# Side-chain swaps in a minibinder against a DUF982 protein

The target is a DUF982 domain-containing protein from the Rhizobium/Agrobacterium group, and the sequence shown may be one domain of it.

Target sequence: MMVVPGDWMYGLEVWLPGQAHPVDVKSTNEASALLAERWPVTFGPAFEYALATCAAVTEGQLPAEEARQALVEAAIAVGIVCTQRVQGAPAAPRL

Starting binder, 91 residues: SESEEEKEEIIEEAKRNLPLLQIILEKHGVSIEEVVEDILEHVDDIENPEDIRELVERIRERHGGLPDSVANRIRALIRFIREQIRRFRRQ

Co-folded model of the target and the binder:
């Protein structure tokens, strides 16, 4: 079984402000795009670290799980709820 | 176009708030000042998402052939710059 670089074992549901439905994020590339295009801030230590970590994963220098965790930390820094995508069990929003 | 004072302030804000981007650009021999200046020359021309994508690619090509892994870092920088311009205008 081949694992595509940047794919996470477990995806995330990211609840952006003002959205009725979460954004599904399953890979480093999706995380990087979400941060760059739709994040509620354009700077900050956790935000910048998440983008840097995504780039490092894409370059093969860090495991993909590091980007997943960095996205979670960036979400925490701005009050965005992330829930783990689990097959067969709905995740409850954390507030 | 932006005044020299506005340009210098935006450059300083980028250095202060985006230190990890500055570090990676420096590893590629690229000055964050020159990248910000290049973006500022074109930022007022952005009308749609395709313009942003094209600007990202132009920046990467003009500044040392920055790798694709940096593309979203440049896109984030463009958003940062546009926000700084808005703040300047509101004063």
């Amino acid at each position: 079984m081949m694992v595509v670089p940047g794919d996470w074992m477990y995806g995330l549901e990211v609840w952006l402000p003002g959205q009725a439905h979460p954004v599904d994020v399953k890979s480093t590339n999706e995380a990087s795009a979400l941060l760059a295009e739709r994040w509620p801030v354009t700077f900050g230590p956790a935000f910048e670290y998440a983008l840097a970590t995504c780039a490092a994963v894409t370059e093969g220098q860090l495991p993909a799980e590091e980007a997943r965790q960095a996205l979670v930390e960036a979400a925490i820094a701005v009050g965005i709820v992330c829930t783990q995508r689990v097959q067969g069990a709905p995740a409850a929003p954390r507030l | 176009s932006e005044s020299e004072e506005e340009k210098e302030e935006i450059i300083e804000e980028a250095k202060r708030n985006l230190p990890l981007l500055q570090i990676i650009l420096e590893k590629h021999g690229v000055s964050i000042e020159e990248v910000v200046e290049d973006i500022l020359e074109h930022v007022d021309d952005i009308e749609n998402p395709e313009d942003i994508r094209e600007l990202v690619e132009r920046i990467r090509e003009r500044h040392g052939g920055l790798p694709d892994s940096v593309a979203n870092r440049i896109r984030a920088l463009i958003r940062f710059i546009r926000e700084q311009i808005r703040r300047f205008r509101r004063q």

The target's site spans a helical stretch including Ser32, Ala36 and Glu37, a loop including Trp39, Thr42 and Phe43, and a second helical stretch from Phe47 to Glu59. The binder meets it with helix 1 (position 17), a loop (18), helix 2 (from 20) and helix 5 (69 to 87).

All structures and binding outcomes here are computed, not measured. Each round swaps binder residues in the reference, the best design so far.

## Round 1

Problem: Rate Arg75Ser + Arg79Ile for predicted binding: helps, hurts, or neutral?

Solution: It hurts greatly. In the reference, Arg75 forms a salt bridge with target Glu37, and Arg79 hydrogen-bonds to the backbone of target Trp39. The variant has no reliable pose, plausibly because neither replacement offers arginine's reach or charge.

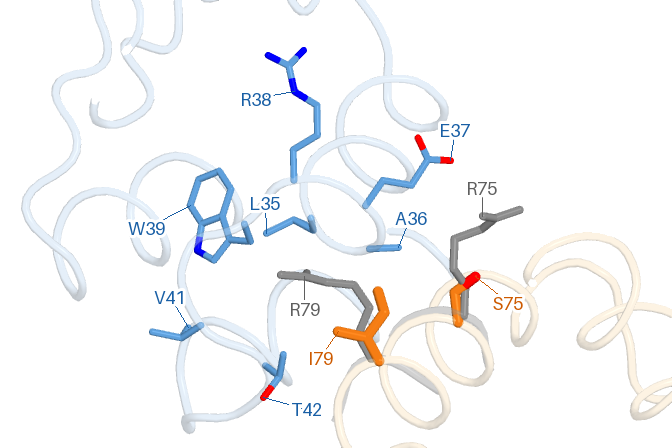
Arg75Ser + Arg79Ile overlaid on the reference pose near target Glu37 and Trp39, with old side chains gray, new ones orange and target residues blue. The close-ups each come from a single predicted structure, whose polar contacts are dashed; a bond that most other predictions lack is treated as absent in the text.

## Round 2

Problem: Identify the predicted impact of Arg79Met + Glu83Leu on binding strength.

Solution: Predicted strength falls sharply. Methionine is long but cannot donate Arg79's hydrogen bond, while Glu83 only grazes target Thr42. No dependable pose emerges, and the lost arginine is the likelier cause.

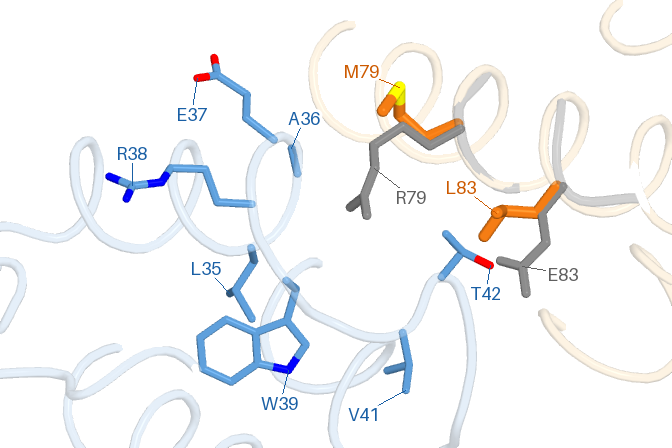
Arg79Met + Glu83Leu overlaid on the reference pose near target Trp39 and Thr42.

## Round 3

Problem: Is Ser69Val + Ala76Leu + Arg79Glu expected to increase affinity?

Solution: No; a large decrease is expected, and the binder's placement becomes uncertain. Valine cannot keep Ser69's hydrogen bond to target Glu59, leucine may crowd Ala76's spot against target Phe47, and glutamate may repel target Glu37. Any of these could contribute.

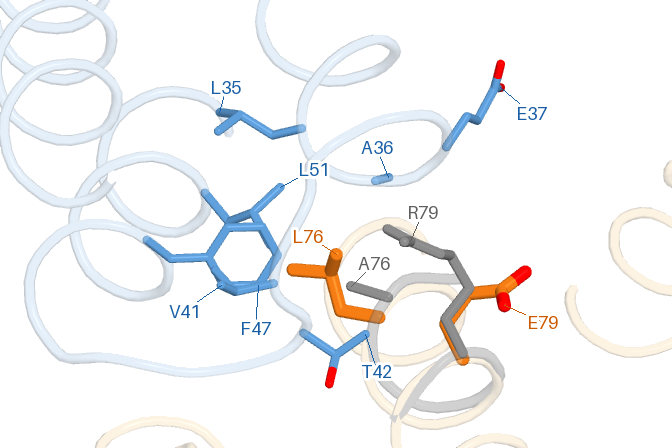
Ala76Leu and Arg79Glu overlaid on the reference pose near target Glu37 and Phe47.

## Round 4

Problem: Rate Glu83Lys + Arg87Pro for predicted binding: helps, hurts, or neutral?

Solution: It hurts badly, leaving no trustworthy pose. Glu83 and Arg87 merely brush target Thr42 and Phe43, so lost contacts explain little. Proline may disrupt helix 5.

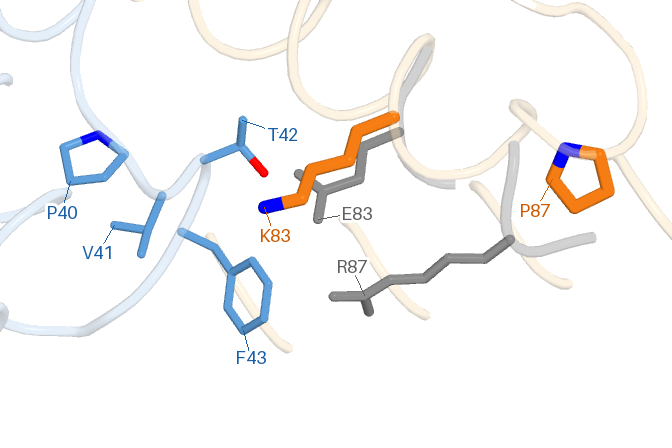
Glu83Lys + Arg87Pro overlaid on the reference pose near target Thr42 and Phe43.

## Round 5

Problem: Identify the predicted impact of Leu18Phe + Asn72Asp + Phe80Ser on binding strength.

Solution: Predicted strength drops steeply. Phe18 still rests on target Glu48, and Asp72 keeps the hydrogen bond to target Ser32 while adding one to the Ala33 backbone. However, Ser80 loses Phe80's contact with target Phe43, and binder Arg73 loses its salt bridge to Glu48. The missing ring is a plausible cause.

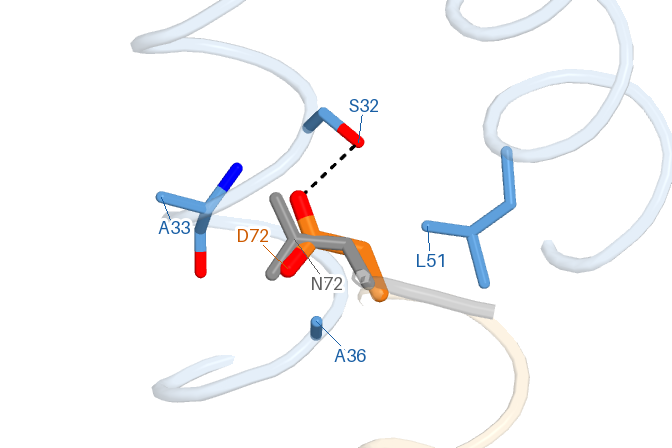
Asn72Asp beside target Ser32, Ala33 and Ala36.

## Round 6

Problem: Is Asn17Leu + Arg75Thr expected to increase affinity?

Solution: No; a large decrease is expected, with no reliable pose. Asn17 lies against target Phe43, a reasonable neighbor for leucine. Suspicion falls more on threonine, which cannot replace Arg75's salt bridge to target Glu37.

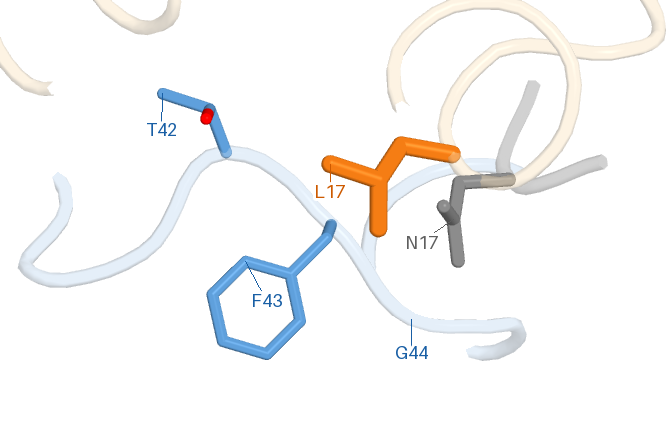
Asn17Leu beside target Thr42, Phe43 and Gly44.

## Round 7

Problem: Rate Asn17Phe + Leu20Ile + Arg75Leu for predicted binding: helps, hurts, or neutral?

Solution: It hurts greatly. Phe17 still meets target Phe43, and Ile20 preserves the contacts with target Glu48 and Tyr49. Leu75 lies against target Ala36 and Glu37 but forms no salt bridge, suggesting that packing alone is insufficient there.

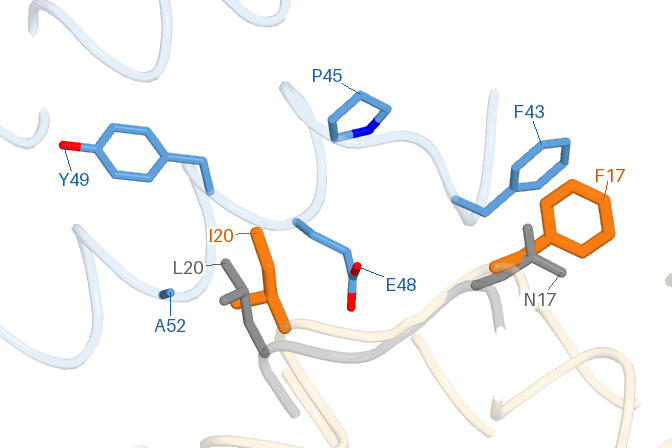
Asn17Phe and Leu20Ile near target Phe43, Glu48 and Tyr49.

## Round 8

Problem: Identify the predicted impact of Leu18Lys + Arg73Phe on binding strength.

Solution: Predicted strength increases, and this variant becomes the reference. The salt bridge to target Glu48 passes from Arg73 to Lys18, which also hydrogen-bonds to the target's Thr42 backbone. Phe73 takes over the contacts with target Leu51 and Ala52, a nonpolar patch that probably suits it.

Binder Leu20 and Ile24 gain contact with Ala52, while Leu20 and Leu21 lose their backbone hydrogen bonds to Glu48. Neither swap can be credited alone.

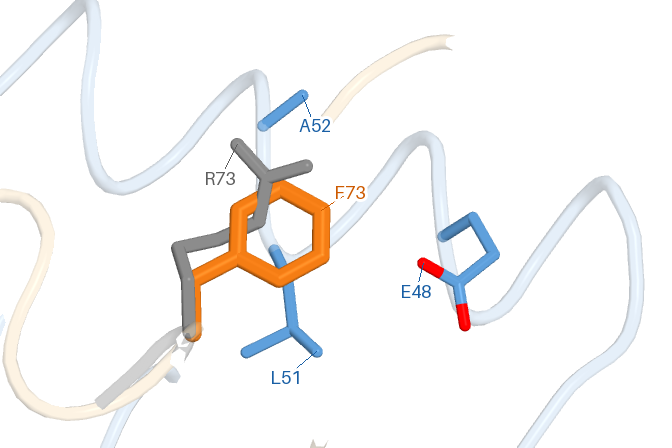
Arg73Phe beside target Glu48, Leu51 and Ala52.

## Round 9

Problem: Is Lys18Met + Leu20Phe + Phe73Leu expected to increase affinity?

Solution: No; a decrease is expected. Met18 loses lysine's salt bridge to target Glu48 and hydrogen bond to target Thr42. Yet Phe20 and binder Leu21 gain backbone hydrogen bonds to Glu48, and Leu73 still covers target Leu51 and Ala52. These mixed changes single out no cause.

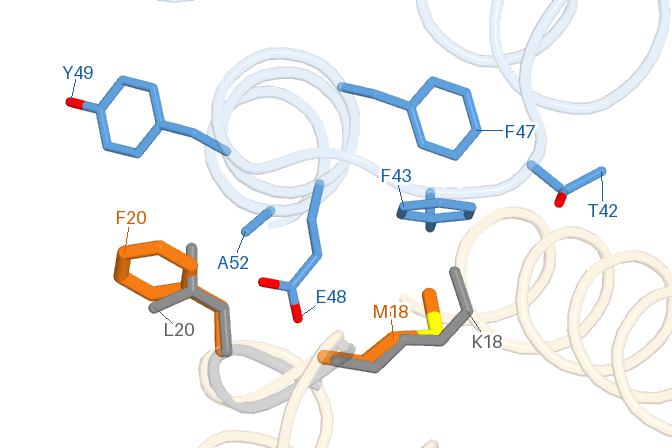
Lys18Met and Leu20Phe near target Thr42, Glu48 and Tyr49.

## Round 10

Problem: Rate Asn72Met + Arg75Phe + Arg79Ser for predicted binding: helps, hurts, or neutral?

Solution: It hurts severely, and no convincing pose remains. The swaps remove Asn72, which hydrogen-bonds to target Ser32, Arg75, which lies against target Glu37, and Arg79, which bonds to the target's Ala36 and Trp39 backbone. Helix 5 probably loses too much polar anchoring.

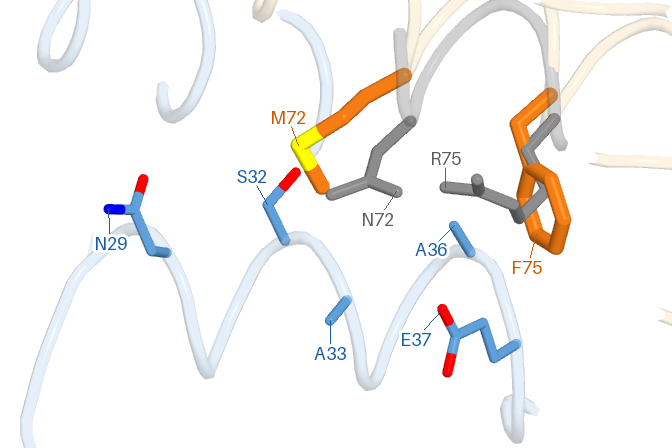
Asn72Met and Arg75Phe overlaid on the reference pose near target Ser32, Ala36 and Glu37.

## Round 11

Problem: Identify the predicted impact of Asn72Ser + Glu83Ile on binding strength.

Solution: Predicted strength decreases. The shorter Ser72 keeps the hydrogen bond to target Ser32 but no longer reaches Ala36. Ile83 sits against target Thr42, which glutamate only skims, but this apparently does not compensate.

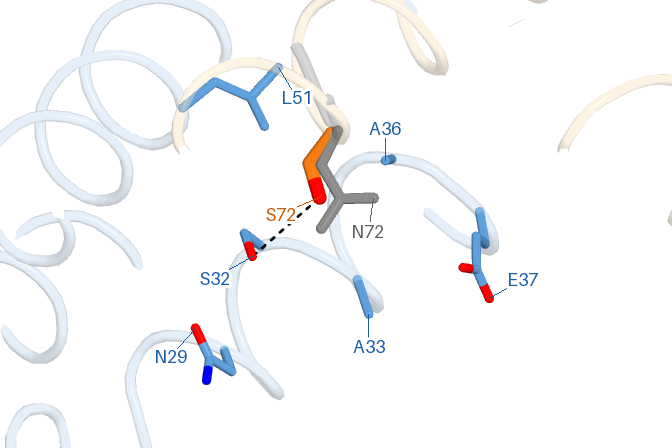
Asn72Ser beside target Ser32 and Ala36.

## Round 12

Problem: Is Lys18Glu + Ser69Gln + Asn72Gln expected to increase affinity?

Solution: No; a large decrease is expected, and the pose is unresolved. Glu18 puts a negative charge where lysine pairs with target Glu48. The longer glutamines may also fit poorly where Ser69 and Asn72 hydrogen-bond to target Glu59 and Ser32.

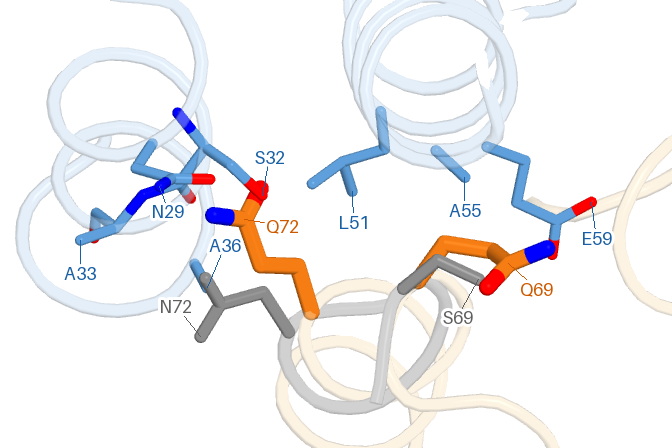
Ser69Gln and Asn72Gln overlaid on the reference pose near target Ser32, Ala55 and Glu59.

## Round 13

Problem: Rate Asn72Asp + Phe80Ile for predicted binding: helps, hurts, or neutral?

Solution: It hurts greatly, with no dependable pose. Asp72 can hydrogen-bond to target Ser32, as round 5 shows, whereas isoleucine may not replace Phe80's ring against target Thr42 and Phe43. Both rounds pair Asp72 with loss of that ring, so they cannot separate the effects.

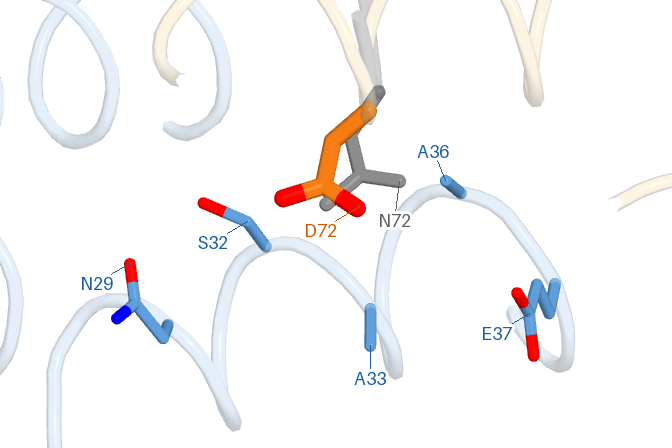
Asn72Asp overlaid on the reference pose near target Ser32, Ala33 and Ala36.

## Round 14

Problem: Identify the predicted impact of Ile24Leu + Phe80Tyr on binding strength.

Solution: Predicted strength is essentially unaffected, so the reference stays. Tyr80 keeps the contacts with target Thr42 and Phe43, consistent with a preference for an aromatic ring. Leu24 leaves target Ala52 and only grazes Ala55 and Glu59, and binder Ala76 loses target Phe47, at little apparent net cost.

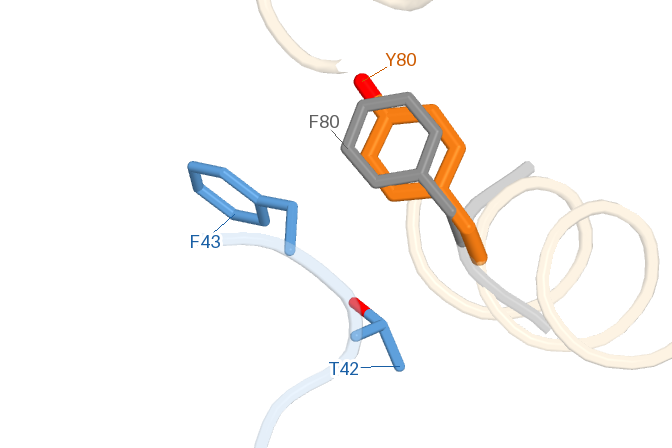
Phe80Tyr beside target Thr42 and Phe43.

## Round 15

Problem: Is Asn72Tyr + Phe73Arg + Arg79Val expected to increase affinity?

Solution: No; a large decrease is expected, without a credible pose. Tyrosine may be too bulky beside target Ser32, arginine returns charge to the target's Leu51 and Ala52 patch, and valine cannot make Arg79's hydrogen bonds. Their shares are unknown.

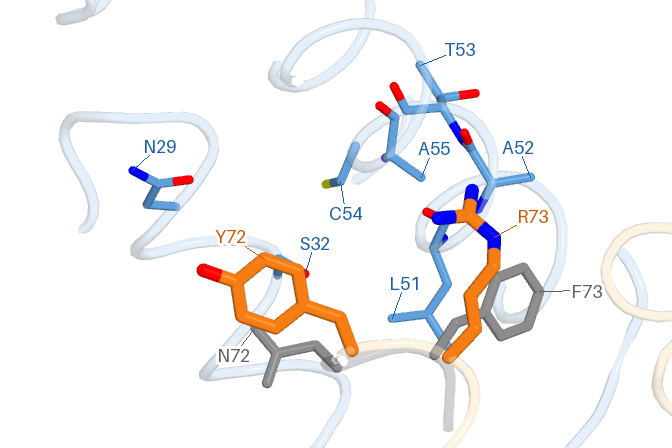
Asn72Tyr and Phe73Arg overlaid on the reference pose near target Ser32, Leu51 and Ala52.

## Round 16

Problem: Rate Lys18Leu + Arg87Glu for predicted binding: helps, hurts, or neutral?

Solution: It is about neutral, and neither swap is kept. Leu18 gives up lysine's polar bonds but lies against target Phe43 and Glu48, while binder Leu20 and Leu21 regain backbone hydrogen bonds to Glu48. Position 87 has no lasting target contact either way. Lysine's salt bridge therefore seems replaceable.

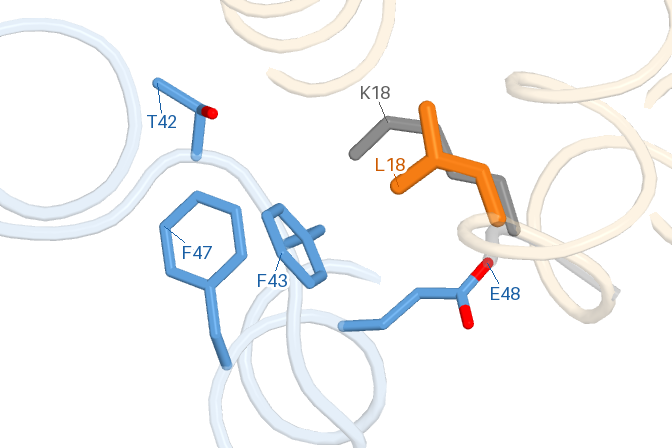
Lys18Leu beside target Thr42, Phe43 and Glu48.

## Round 17

Problem: Identify the predicted impact of Asn17Ser + Ala76Val on binding strength.

Solution: Predicted strength is largely unchanged, and the reference stands. Val76 adds target Thr42 and Leu51 to alanine's contacts with Ala36 and Phe47. Ser17 only brushes target Phe43, and binder Lys18 loses its salt bridge to target Glu48. Gains and losses may cancel.

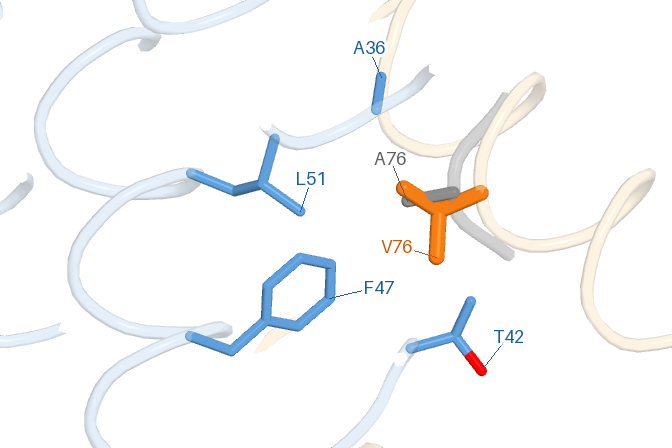
Ala76Val among target Ala36, Thr42, Phe47 and Leu51.

## Round 18

Problem: Is Asn17His + Asn72Asp + Phe73Ile expected to increase affinity?

Solution: Yes, an increase is expected, and this variant becomes the reference. His17 stays against target Phe43. Asp72 keeps its contacts with target Ser32 and Ala36 and adds a hydrogen bond to the Ala33 backbone, this time with binder Phe80 intact.

Ile73 only grazes target Ala55, but binder Leu21 now covers target Leu51 and Ala52, and binder His28 hydrogen-bonds to target Glu59. Binder Ala76 loses target Phe47, and Arg79 loses its bond to Ala36. The smaller residue at 73 may let helix 2 settle closer, though no swap is tested alone.

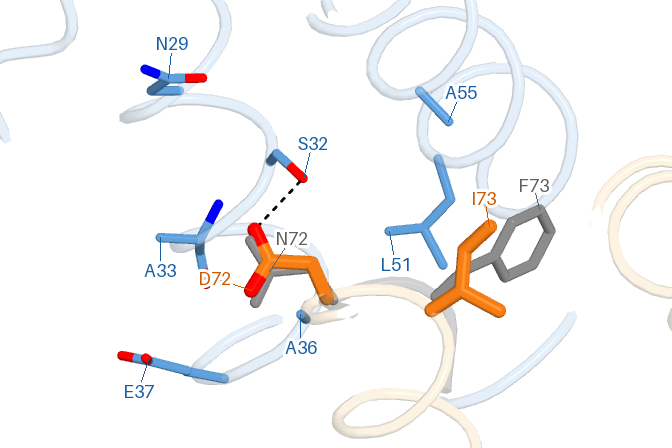
Asn72Asp and Phe73Ile near target Ser32, Ala33, Leu51 and Ala55.

## The best design

Round 18 gives the best design, which differs from the start by Asn17His + Leu18Lys + Asn72Asp + Arg73Ile. It is predicted to bind better than the start, and its interface is modelled with confidence.

Final sequence: SESEEEKEEIIEEAKRHKPLLQIILEKHGVSIEEVVEDILEHVDDIENPEDIRELVERIRERHGGLPDSVADIIRALIRFIREQIRRFRRQ

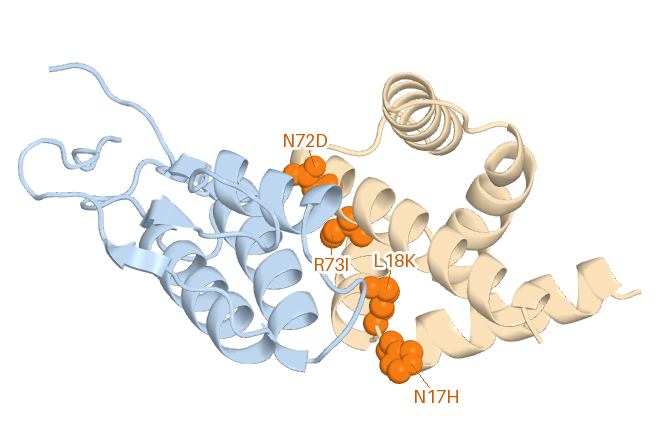
The whole final complex, with the target pale blue, the binder pale orange and side chains that differ from the start as orange spheres.

## What this target wants from a binder

Because every round combines swaps, preferences at single positions are inferences. The predictions most consistently favor three residues on binder helix 5: Arg75 beside target Glu37, Arg79 reaching the target's Trp39 backbone, and an aromatic ring at 80 against target Thr42 and Phe43. Every variant lacking one of these fares far worse.

They also favor short polar side chains at binder 69 and 72, with serine bonding to target Glu59 and aspartate or asparagine to target Ser32. Alanine or valine fits at 76. The target's Leu51 and Ala52 patch appears to prefer nonpolar cover, from either binder 73 or helix 2. At binder 18, lysine pairs with target Glu48, although leucine seems tolerated.

The predictions argue against acidic residues at binder 18 or 79, larger side chains at 69 or 72, and proline within helix 5.